# Shaping a nanobody against a cyanobacterial protein

The target is a surface-adhesin protein E-like domain-containing protein from Cyanophyceae.

Target sequence: MLKRLTVVGITVVASALTIPAPAQAEVNLAYVDTNEDGINYYIDLDSITRSGDYVEYIQSANDQTQSWFTVDVMRGNCATGAMQFQLGREYNADGTQTSAYDTPGEITIVPLGSVGETMLNTACNN

Starting nanobody binder, numbered sequentially rather than by an antibody scheme: QVQLQESGGGLVQPGGSLRLSCAASGTSSKRIAMGWYRQAPGKERELVASIFFNGSPNYAESVEGRFTISRDNVKNTLYLQMNSLKPEDTAMYYCRDIVSDSWGQGTQVTVSS

This is the structural model for those sequences.
């Protein structure tokens, strides 16, 4: 379940998220961690790009019964622990898109011991 | 963009089985979640089954226990094994890459005595 800030005056382009991939490439998403609420998080190891201290990567999340899932593009700073959602989509179990955002969220510092810290460390060490 | 092509539909008697295949190709999707949907004449398209990249499935109640969704990530192929078919399963069946919202053109399944 992603919390999103809706910017006044938006909306809307409920568009399919296009995630670049090599043709015929194998799926390479890896489980990273499960948080206190039972939400599983995964990272696309082939999506990780780094420029200086900054890393971008694609993450996905779902619940234990697959009643929903998300795909988000993330940007992080390996030196400071800053993290920022760039754009994303949420879907329910029947594949209906239930949420979308196309503008970056707030920059936050990942807390020690959080799933966010584990995700960022995974992206930064790959 | 992703291109999807279904095959394996046909005419079958009640109680019979069919296996649908969906070949995926293209450069723009990681195929994080894929699904089979169906649409009977005069009805809205509905989910039959979906599957996450790691193989975890989800089924509509009407098909659970009779249908099995699976995927082969090396061959980029999605499957639907349909057993114990009923006349109510008669529909056009569509493959979808959920994240890119890409659809195949469909394959007809007809269950009739």

Every structure and every effect on binding described here is computed, not measured.

## Round 1

In the starting design, our first parent, Ser28 grazes target Thr18, Ile19 and Ala21, and Arg96 hydrogen-bonds to the backbone of target Gly95. Does putting aspartate in place of Ser28 and methionine in place of Arg96 sacrifice predicted binding strength?

Result: Yes, much predicted strength is sacrificed, and the parent stays. No reliable pose emerges. Methionine cannot supply arginine's hydrogen bond, which may matter, but the two changes are not separated.

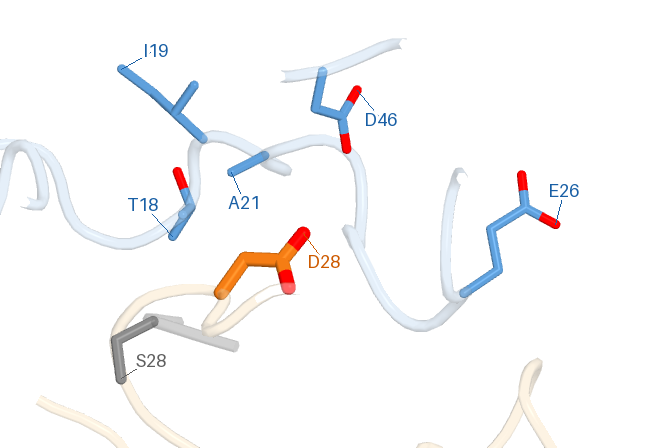
Aspartate in place of binder Ser28, with the old side chain gray, the new one orange, and target residues, including Thr18, Ile19 and Ala21, blue. The close-ups each come from a single predicted structure, whose polar contacts are dashed; some don't hold up in repeat predictions, and the text doesn't count them.

## Round 2

Binder Arg96 bonds to target Gly95, while binder Asp101 just reaches target Ala16. Is predicted binding gained or reduced with leucine in place of Arg96 and methionine in place of Asp101?

Result: Predicted binding is greatly reduced, so both changes are dropped. The binder's placement is uncertain. Losing the arginine's backbone bond is again a suspect, though again with a second change present.

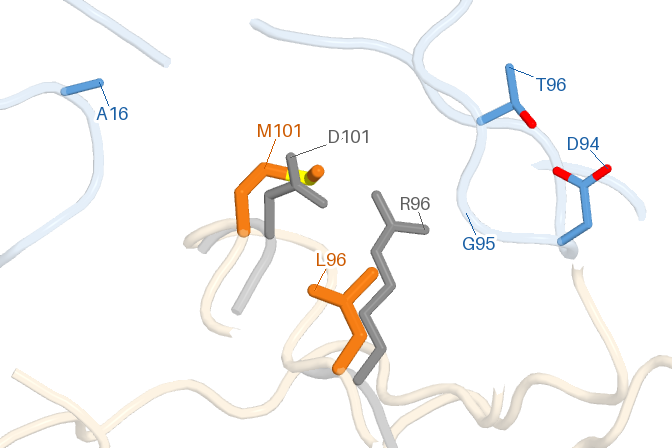
Leucine in place of binder Arg96 and methionine in place of Asp101, with target Ala16, Asp94 and Gly95.

## Round 3

Binder Gly26 brushes target Ala23, and the backbone of binder Ser56 hydrogen-bonds to target Gln66. Does putting serine in place of Gly26 and arginine in place of Ser56 strengthen predicted binding?

Result: No, modelled binding gets weaker, and the parent is kept. With no dependable pose, the contacts cannot explain the loss.

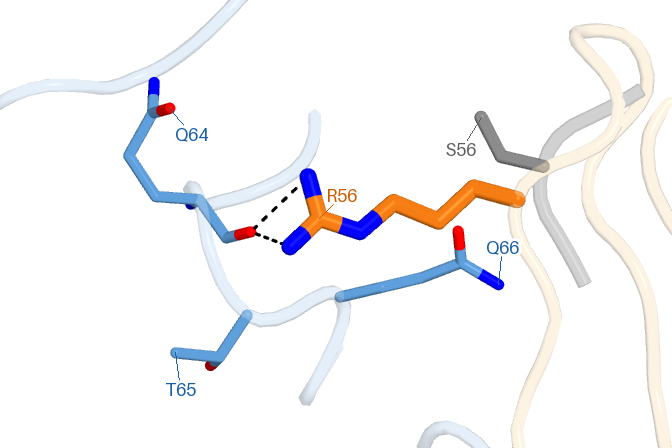
Arginine in place of binder Ser56, with target Gln64, Thr65 and Gln66.

## Round 4

Asn54, in the binder's CDR2 loop, lightly contacts target Tyr42 and Gln66. Does histidine in place of Asn54 sacrifice predicted binding strength?

Result: Yes, computed strength falls steeply, so asparagine stays. The variant has no trustworthy pose. Since the original contacts are slight, the larger ring may crowd the site or disturb the loop's shape.

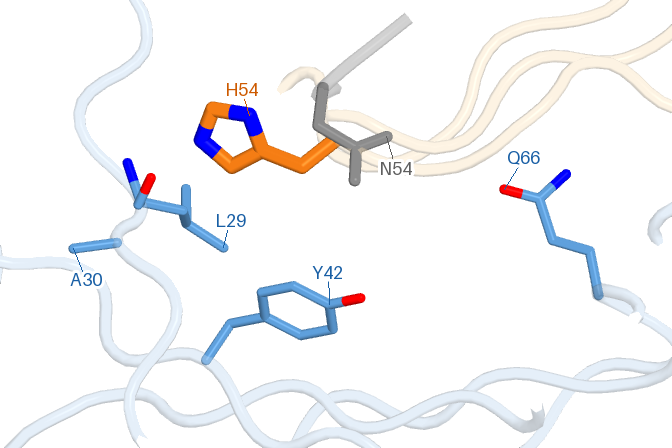
Histidine in place of binder Asn54, laid onto the parent's pose, with target Tyr42 and Gln66.

## Round 5

Binder Ser50, also in CDR2, sits just within reach of target Ala93. Is predicted binding gained or reduced with glutamate in place of Ser50?

Result: Reduced, by a wide predicted margin, and serine remains. The complex cannot be modelled with confidence. A longer, negative side chain plausibly fits poorly beside the target loop that carries the acidic Asp94.

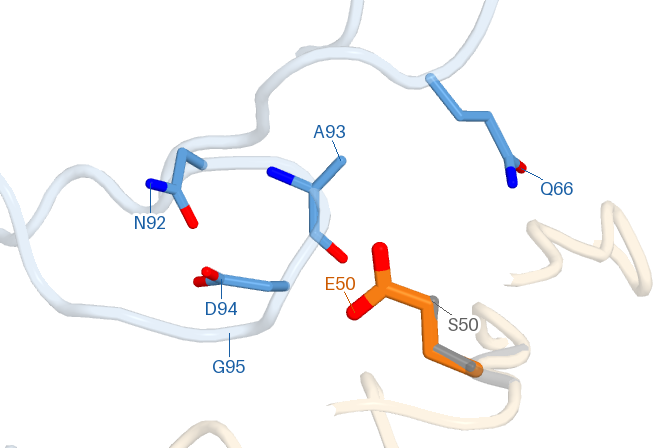
Glutamate in place of binder Ser50, overlaid on the parent's pose, with target Ala93, Asp94 and Gly95.

## Round 6

In the binder's CDR1 loop, Thr27 skims target Ala21 and Pro22, and Ser29 skims target Ile19 and Ala21. Does putting serine in place of Thr27 and glycine in place of Ser29 strengthen predicted binding?

Result: No, binding is predicted to weaken, and neither change is kept. Ser27 only grazes target Gln24, and Gly29 makes no lasting contact. Trimming both side chains may loosen the loop against the target.

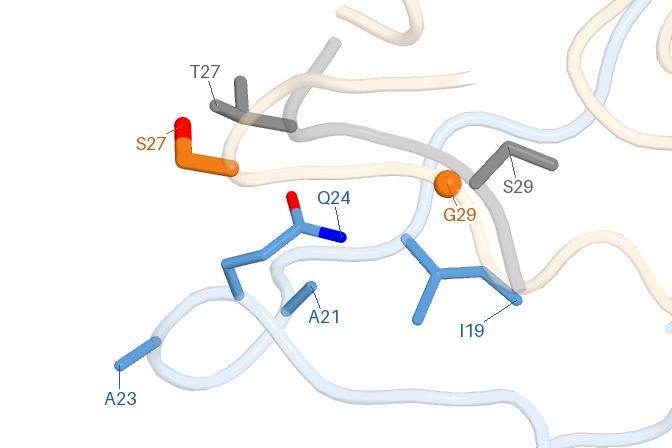
Serine in place of binder Thr27 and glycine in place of Ser29, with target Ile19, Ala21 and Gln24.

## Round 7

Asp101, in the binder's CDR3 loop, makes marginal contact with target Ala16. Does isoleucine in place of Asp101 sacrifice predicted binding strength?

Result: Yes, the predicted loss is large, so aspartate stays. No clear pose is found. So faint a contact hardly explains this; aspartate may instead support the loop's conformation, which would also fit round 2.

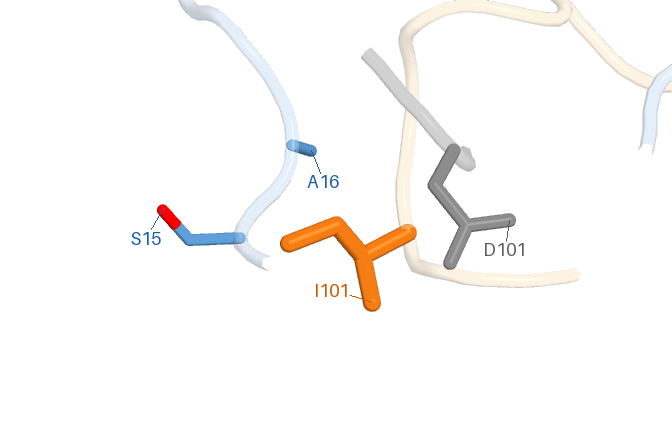
Isoleucine in place of binder Asp101, laid onto the parent's pose, with target Ser15 and Ala16.

## Round 8

Binder Val99 shares a backbone-to-backbone hydrogen bond with target Leu17 and rests against target Phe69 and Tyr91. Is predicted binding gained or reduced with arginine in place of Val99?

Result: Modelled binding is sharply reduced, and valine is retained. The pose becomes unreliable, probably because a long, charged side chain suits this aromatic patch poorly.

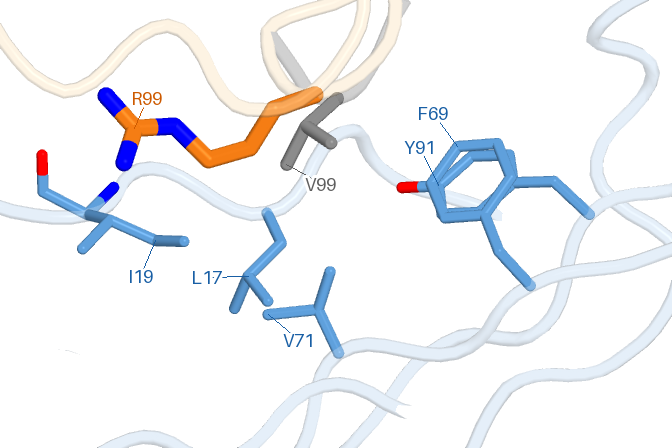
Arginine in place of binder Val99, overlaid on the parent's pose, with target Leu17, Phe69 and Tyr91.

## Round 9

Binder Phe52, in CDR2, lies against target Tyr42, Asn62 and Phe69. Does tyrosine in place of Phe52 strengthen predicted binding?

Result: Yes, it strengthens predicted binding, and this variant becomes the parent. Tyr52 keeps the ring's contacts, adds packing against target Gln66 and hydrogen-bonds to target Ser60. Elsewhere, binder Asn58 settles against target Ala93, while binder Ser56 loses its backbone bond to Gln66. The likely benefit is a hydroxyl that reaches a polar partner without disturbing the aromatic fit.

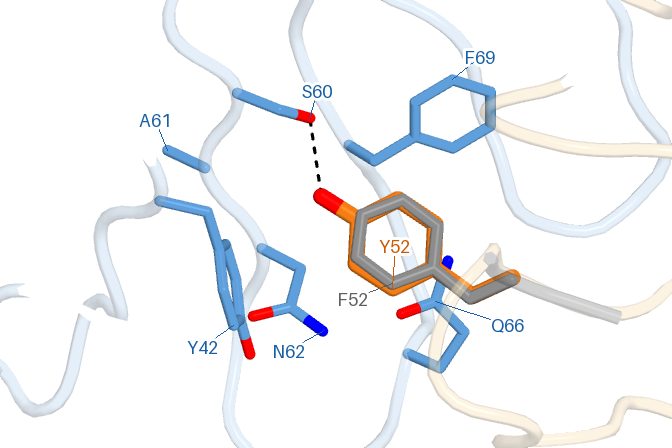
Tyrosine in place of binder Phe52, with target Tyr42, Ser60, Asn62, Gln66 and Phe69.

## Round 10

Binder Tyr52 now bonds to target Ser60 amid target Tyr42, Asn62, Gln66 and Phe69. Does tryptophan in place of Tyr52 sacrifice predicted binding strength?

Result: Yes, a great deal of computed strength is lost, and tyrosine stays. No convincing pose remains. Tryptophan lacks the hydroxyl, and its double ring is probably too bulky for a site that accepts phenylalanine and tyrosine.

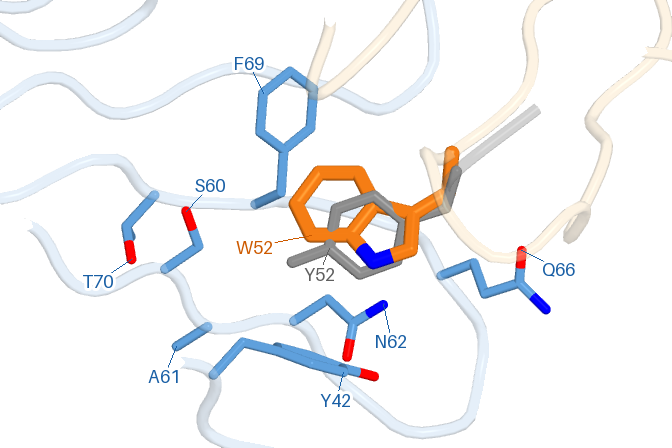
Tryptophan in place of binder Tyr52, with target Tyr42, Ser60 and Phe69.

## Round 11

Binder Ser28 brushes target Thr18, Ile19 and Ala21, and binder Lys30 lies against target Asp44 in a salt bridge. Is predicted binding gained or reduced with threonine in place of Ser28 and phenylalanine in place of Lys30?

Result: Neither; predicted binding is about unchanged, and the parent stands. The pose shifts. Thr28 meets target Ala25 and Glu26, hydrogen-bonding to the latter's backbone, while Phe30 finds no stable partner. Binder Ser56 gains a hydrogen bond to target Gln66 and binder Val99 reaches target Val71, but binder Tyr52 and Phe53 lose their packing against target Gln66 and Val27, respectively. The gains may offset these losses and the missing salt bridge.

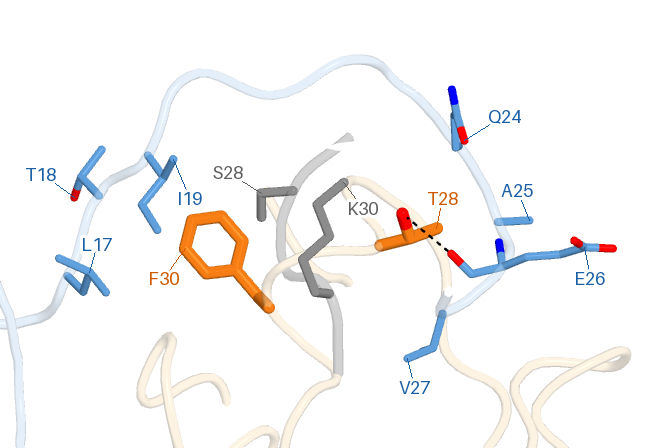
Threonine in place of binder Ser28 and phenylalanine in place of Lys30, with the parent laid onto the new pose and target Ala25 and Glu26 shown.

## Round 12

The parent's Ser28 has only glancing contact with target Thr18, Ile19 and Ala21. Does asparagine in place of Ser28 strengthen predicted binding?

Result: No, modelled binding stays about the same, and the change is not kept. Asn28 leans on target Thr18 and forms a backbone-to-backbone hydrogen bond with target Ile19, which binder Lys30 now also contacts. These additions bring no clear benefit, and the contacts do not show why.

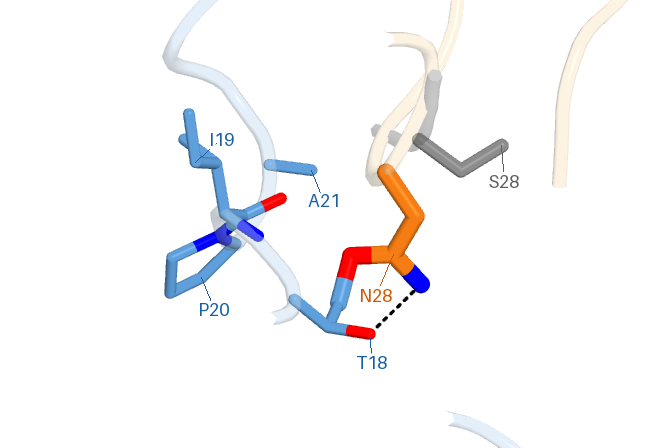
Asparagine in place of binder Ser28, with target Thr18, Ile19 and Ala21.

## Round 13

Binder Ser56 rests on target Gln66, and binder Ile98 on target Tyr91 and Gly95. Does putting aspartate in place of Ser56 and arginine in place of Ile98 sacrifice predicted binding strength?

Result: Yes, predicted strength is sacrificed, and both changes are discarded. The binder adopts a different pose. Asp56 contacts target Pro111 and hydrogen-bonds to target Ser114 and the backbones of Val115 and Gly116. Arg98 forms a salt bridge with target Glu106, and its backbone bonds to target Tyr101. These polar contacts apparently fail to repay the loss of the original fit.

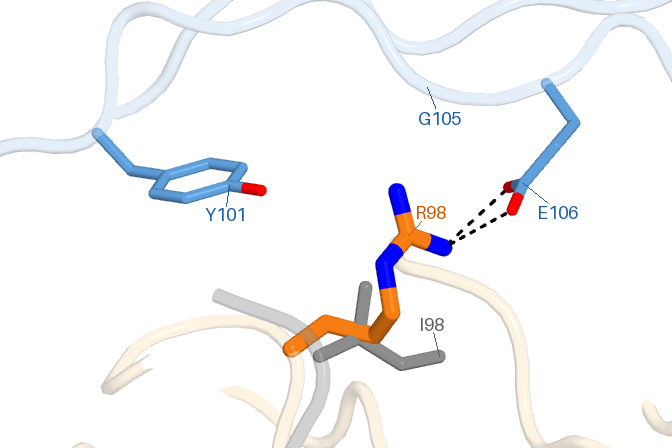
Arginine in place of binder Ile98, with the parent laid onto the new pose and target Tyr101 and Glu106 shown.

## Round 14

Binder Ile98, in CDR3, presses against target Tyr91 and Gly95. Is predicted binding gained or reduced with threonine in place of Ile98?

Result: Computed binding is heavily reduced, so isoleucine remains. The variant cannot be placed reliably. Threonine is similarly branched but smaller and polar, suggesting that this spot needs nonpolar bulk.

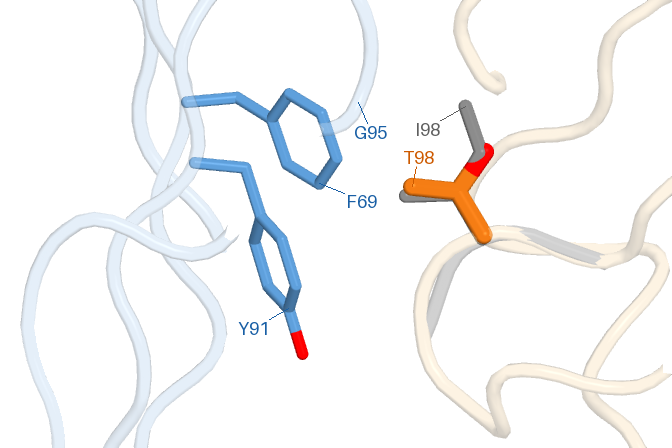
Threonine in place of binder Ile98, laid onto the parent's pose, with target Phe69, Tyr91 and Gly95.

## Round 15

Binder Lys30 pairs with the charge of target Asp44, and binder Arg31 hydrogen-bonds to the backbone of target Ala25. Does phenylalanine in place of both Lys30 and Arg31 strengthen predicted binding?

Result: No, binding is expected to be far weaker, and the parent is kept. No credible pose appears. Because Phe30 is tolerated in round 11, the loss may come from removing Arg31, or from lacking Thr28 to compensate.

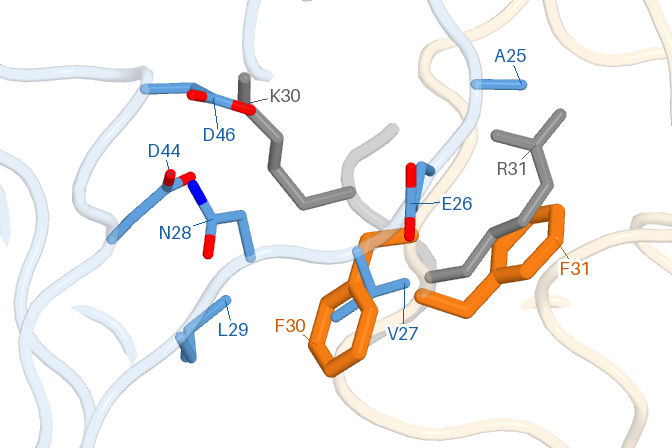
Phenylalanine in place of binder Lys30 and Arg31, overlaid on the parent's pose, with target Ala25 and Asp44.

## Round 16

Binder Ser100, in CDR3, grazes target Ala16 and Leu17. Does phenylalanine in place of Ser100 sacrifice predicted binding strength?

Result: Yes, modelled strength drops greatly, and serine stays. Phe100 lies against target Leu17, binder Ser56 gains a hydrogen bond to target Gln66, and binder Tyr52 loses its packing there. These modest differences do not explain so large a drop.

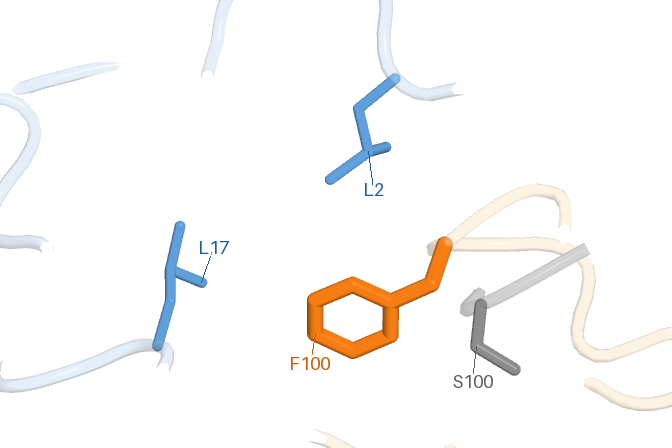
Phenylalanine in place of binder Ser100, with target Leu2 and Leu17.

## Round 17

In the current parent, Val99 nestles against target Leu17 and Tyr91, with its backbone bonded to that of Leu17. Is predicted binding gained or reduced with phenylalanine in place of Val99?

Result: Predicted binding is much reduced, and valine is retained. The pose shifts, and Phe99 trades valine's contacts for target Val71 and Arg89. Binder Ser50 gains packing and a hydrogen bond at target Asp94, whose backbone loses its bond with binder Tyr37. Binder Asn54 bonds to target Gln66, while binder Tyr52 loses packing against target Tyr42 and Gln66. As with arginine in round 8, the side chain may simply be too large.

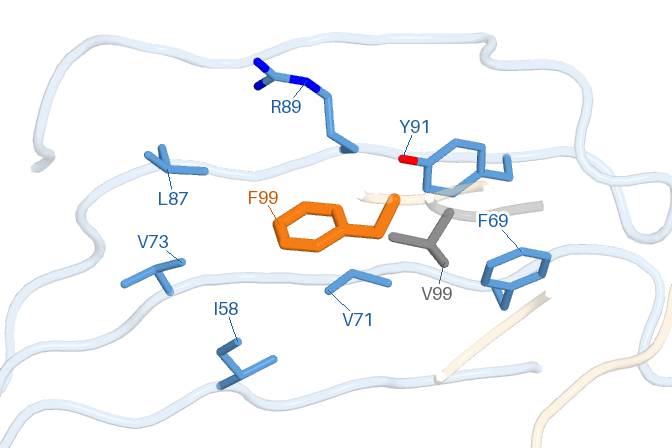
Phenylalanine in place of binder Val99, with target Val71, Arg89 and Tyr91.

## Round 18

Binder Ser28 skims target Thr18, Ile19 and Ala21, and binder Asn58, in CDR2, rests on target Ala93. Does putting glycine in place of Ser28 and tyrosine in place of Asn58 strengthen predicted binding?

Result: Yes, computed binding strengthens, and both changes are kept. Gly28 still brushes target Thr18 and Ile19, Tyr58 covers target Ala93 and Asp94, and binder Lys30 gains contact with target Ile19. The broad ring may cover the target loop better, and glycine may let CDR1 settle, but neither change is tested alone.

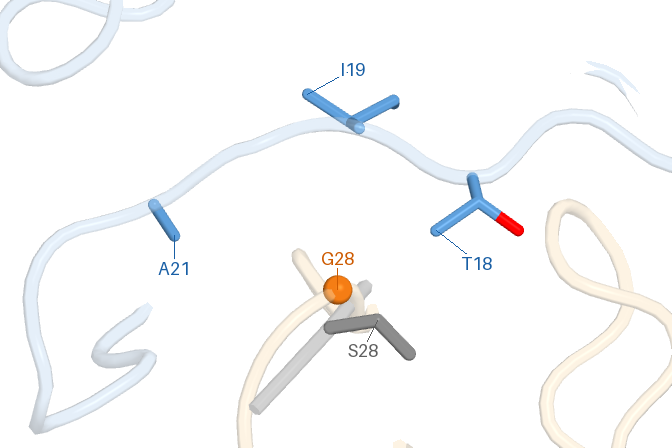
Glycine in place of binder Ser28, with target Thr18, Ile19 and Ala21.

## The best design and what the target wants

The best design has glycine in place of Ser28, tyrosine in place of Phe52 and tyrosine in place of Asn58. It is predicted to bind far better than the start, with a confidently modelled interface.

Final sequence: QVQLQESGGGLVQPGGSLRLSCAASGTGSKRIAMGWYRQAPGKERELVASIYFNGSPYYAESVEGRFTISRDNVKNTLYLQMNSLKPEDTAMYYCRDIVSDSWGQGTQVTVSS

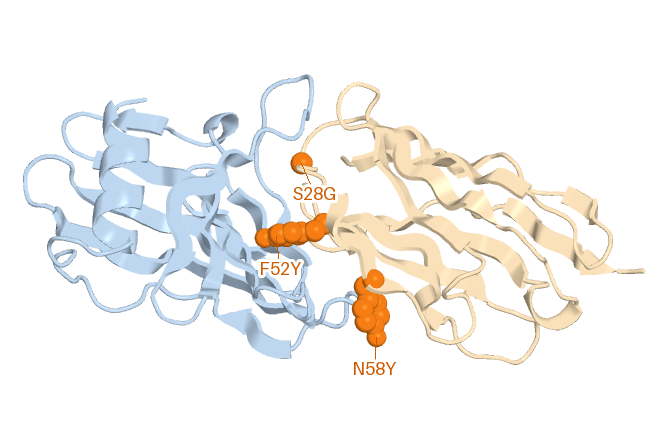
The final complex, with the target pale blue, the binder pale orange and side chains that differ from the start as orange spheres.

The predictions favor a closely fitted, largely nonpolar center. Binder Ile32, Ala33 and Phe53, never varied here, cover target Val27, Leu29, Tyr42, Phe69 and Val71. Binder position 52 does best with tyrosine, whose hydroxyl reaches target Ser60. Against target Tyr91, the binder fares best with nonpolar Ile98 and compact Val99, which also bonds to the backbone of target Leu17.

Along target Ala93 to Gly95, the favored binder offers hydrogen bonds to the backbone from Tyr37, Ser50 and Arg96, plus the ring of Tyr58. In its CDR1, Lys30 pairs with target Asp44 and Arg31 bonds to target Ala25, although the salt bridge can be traded for other contacts. Binder position 28 accepts several small, neutral residues.

The predictions argue against oversized side chains at binder positions 52, 99 and 100, polar ones at 98, and glutamate at 50. They also favor keeping binder Asn54 and Asp101, whose light contacts understate the cost of the replacements tried.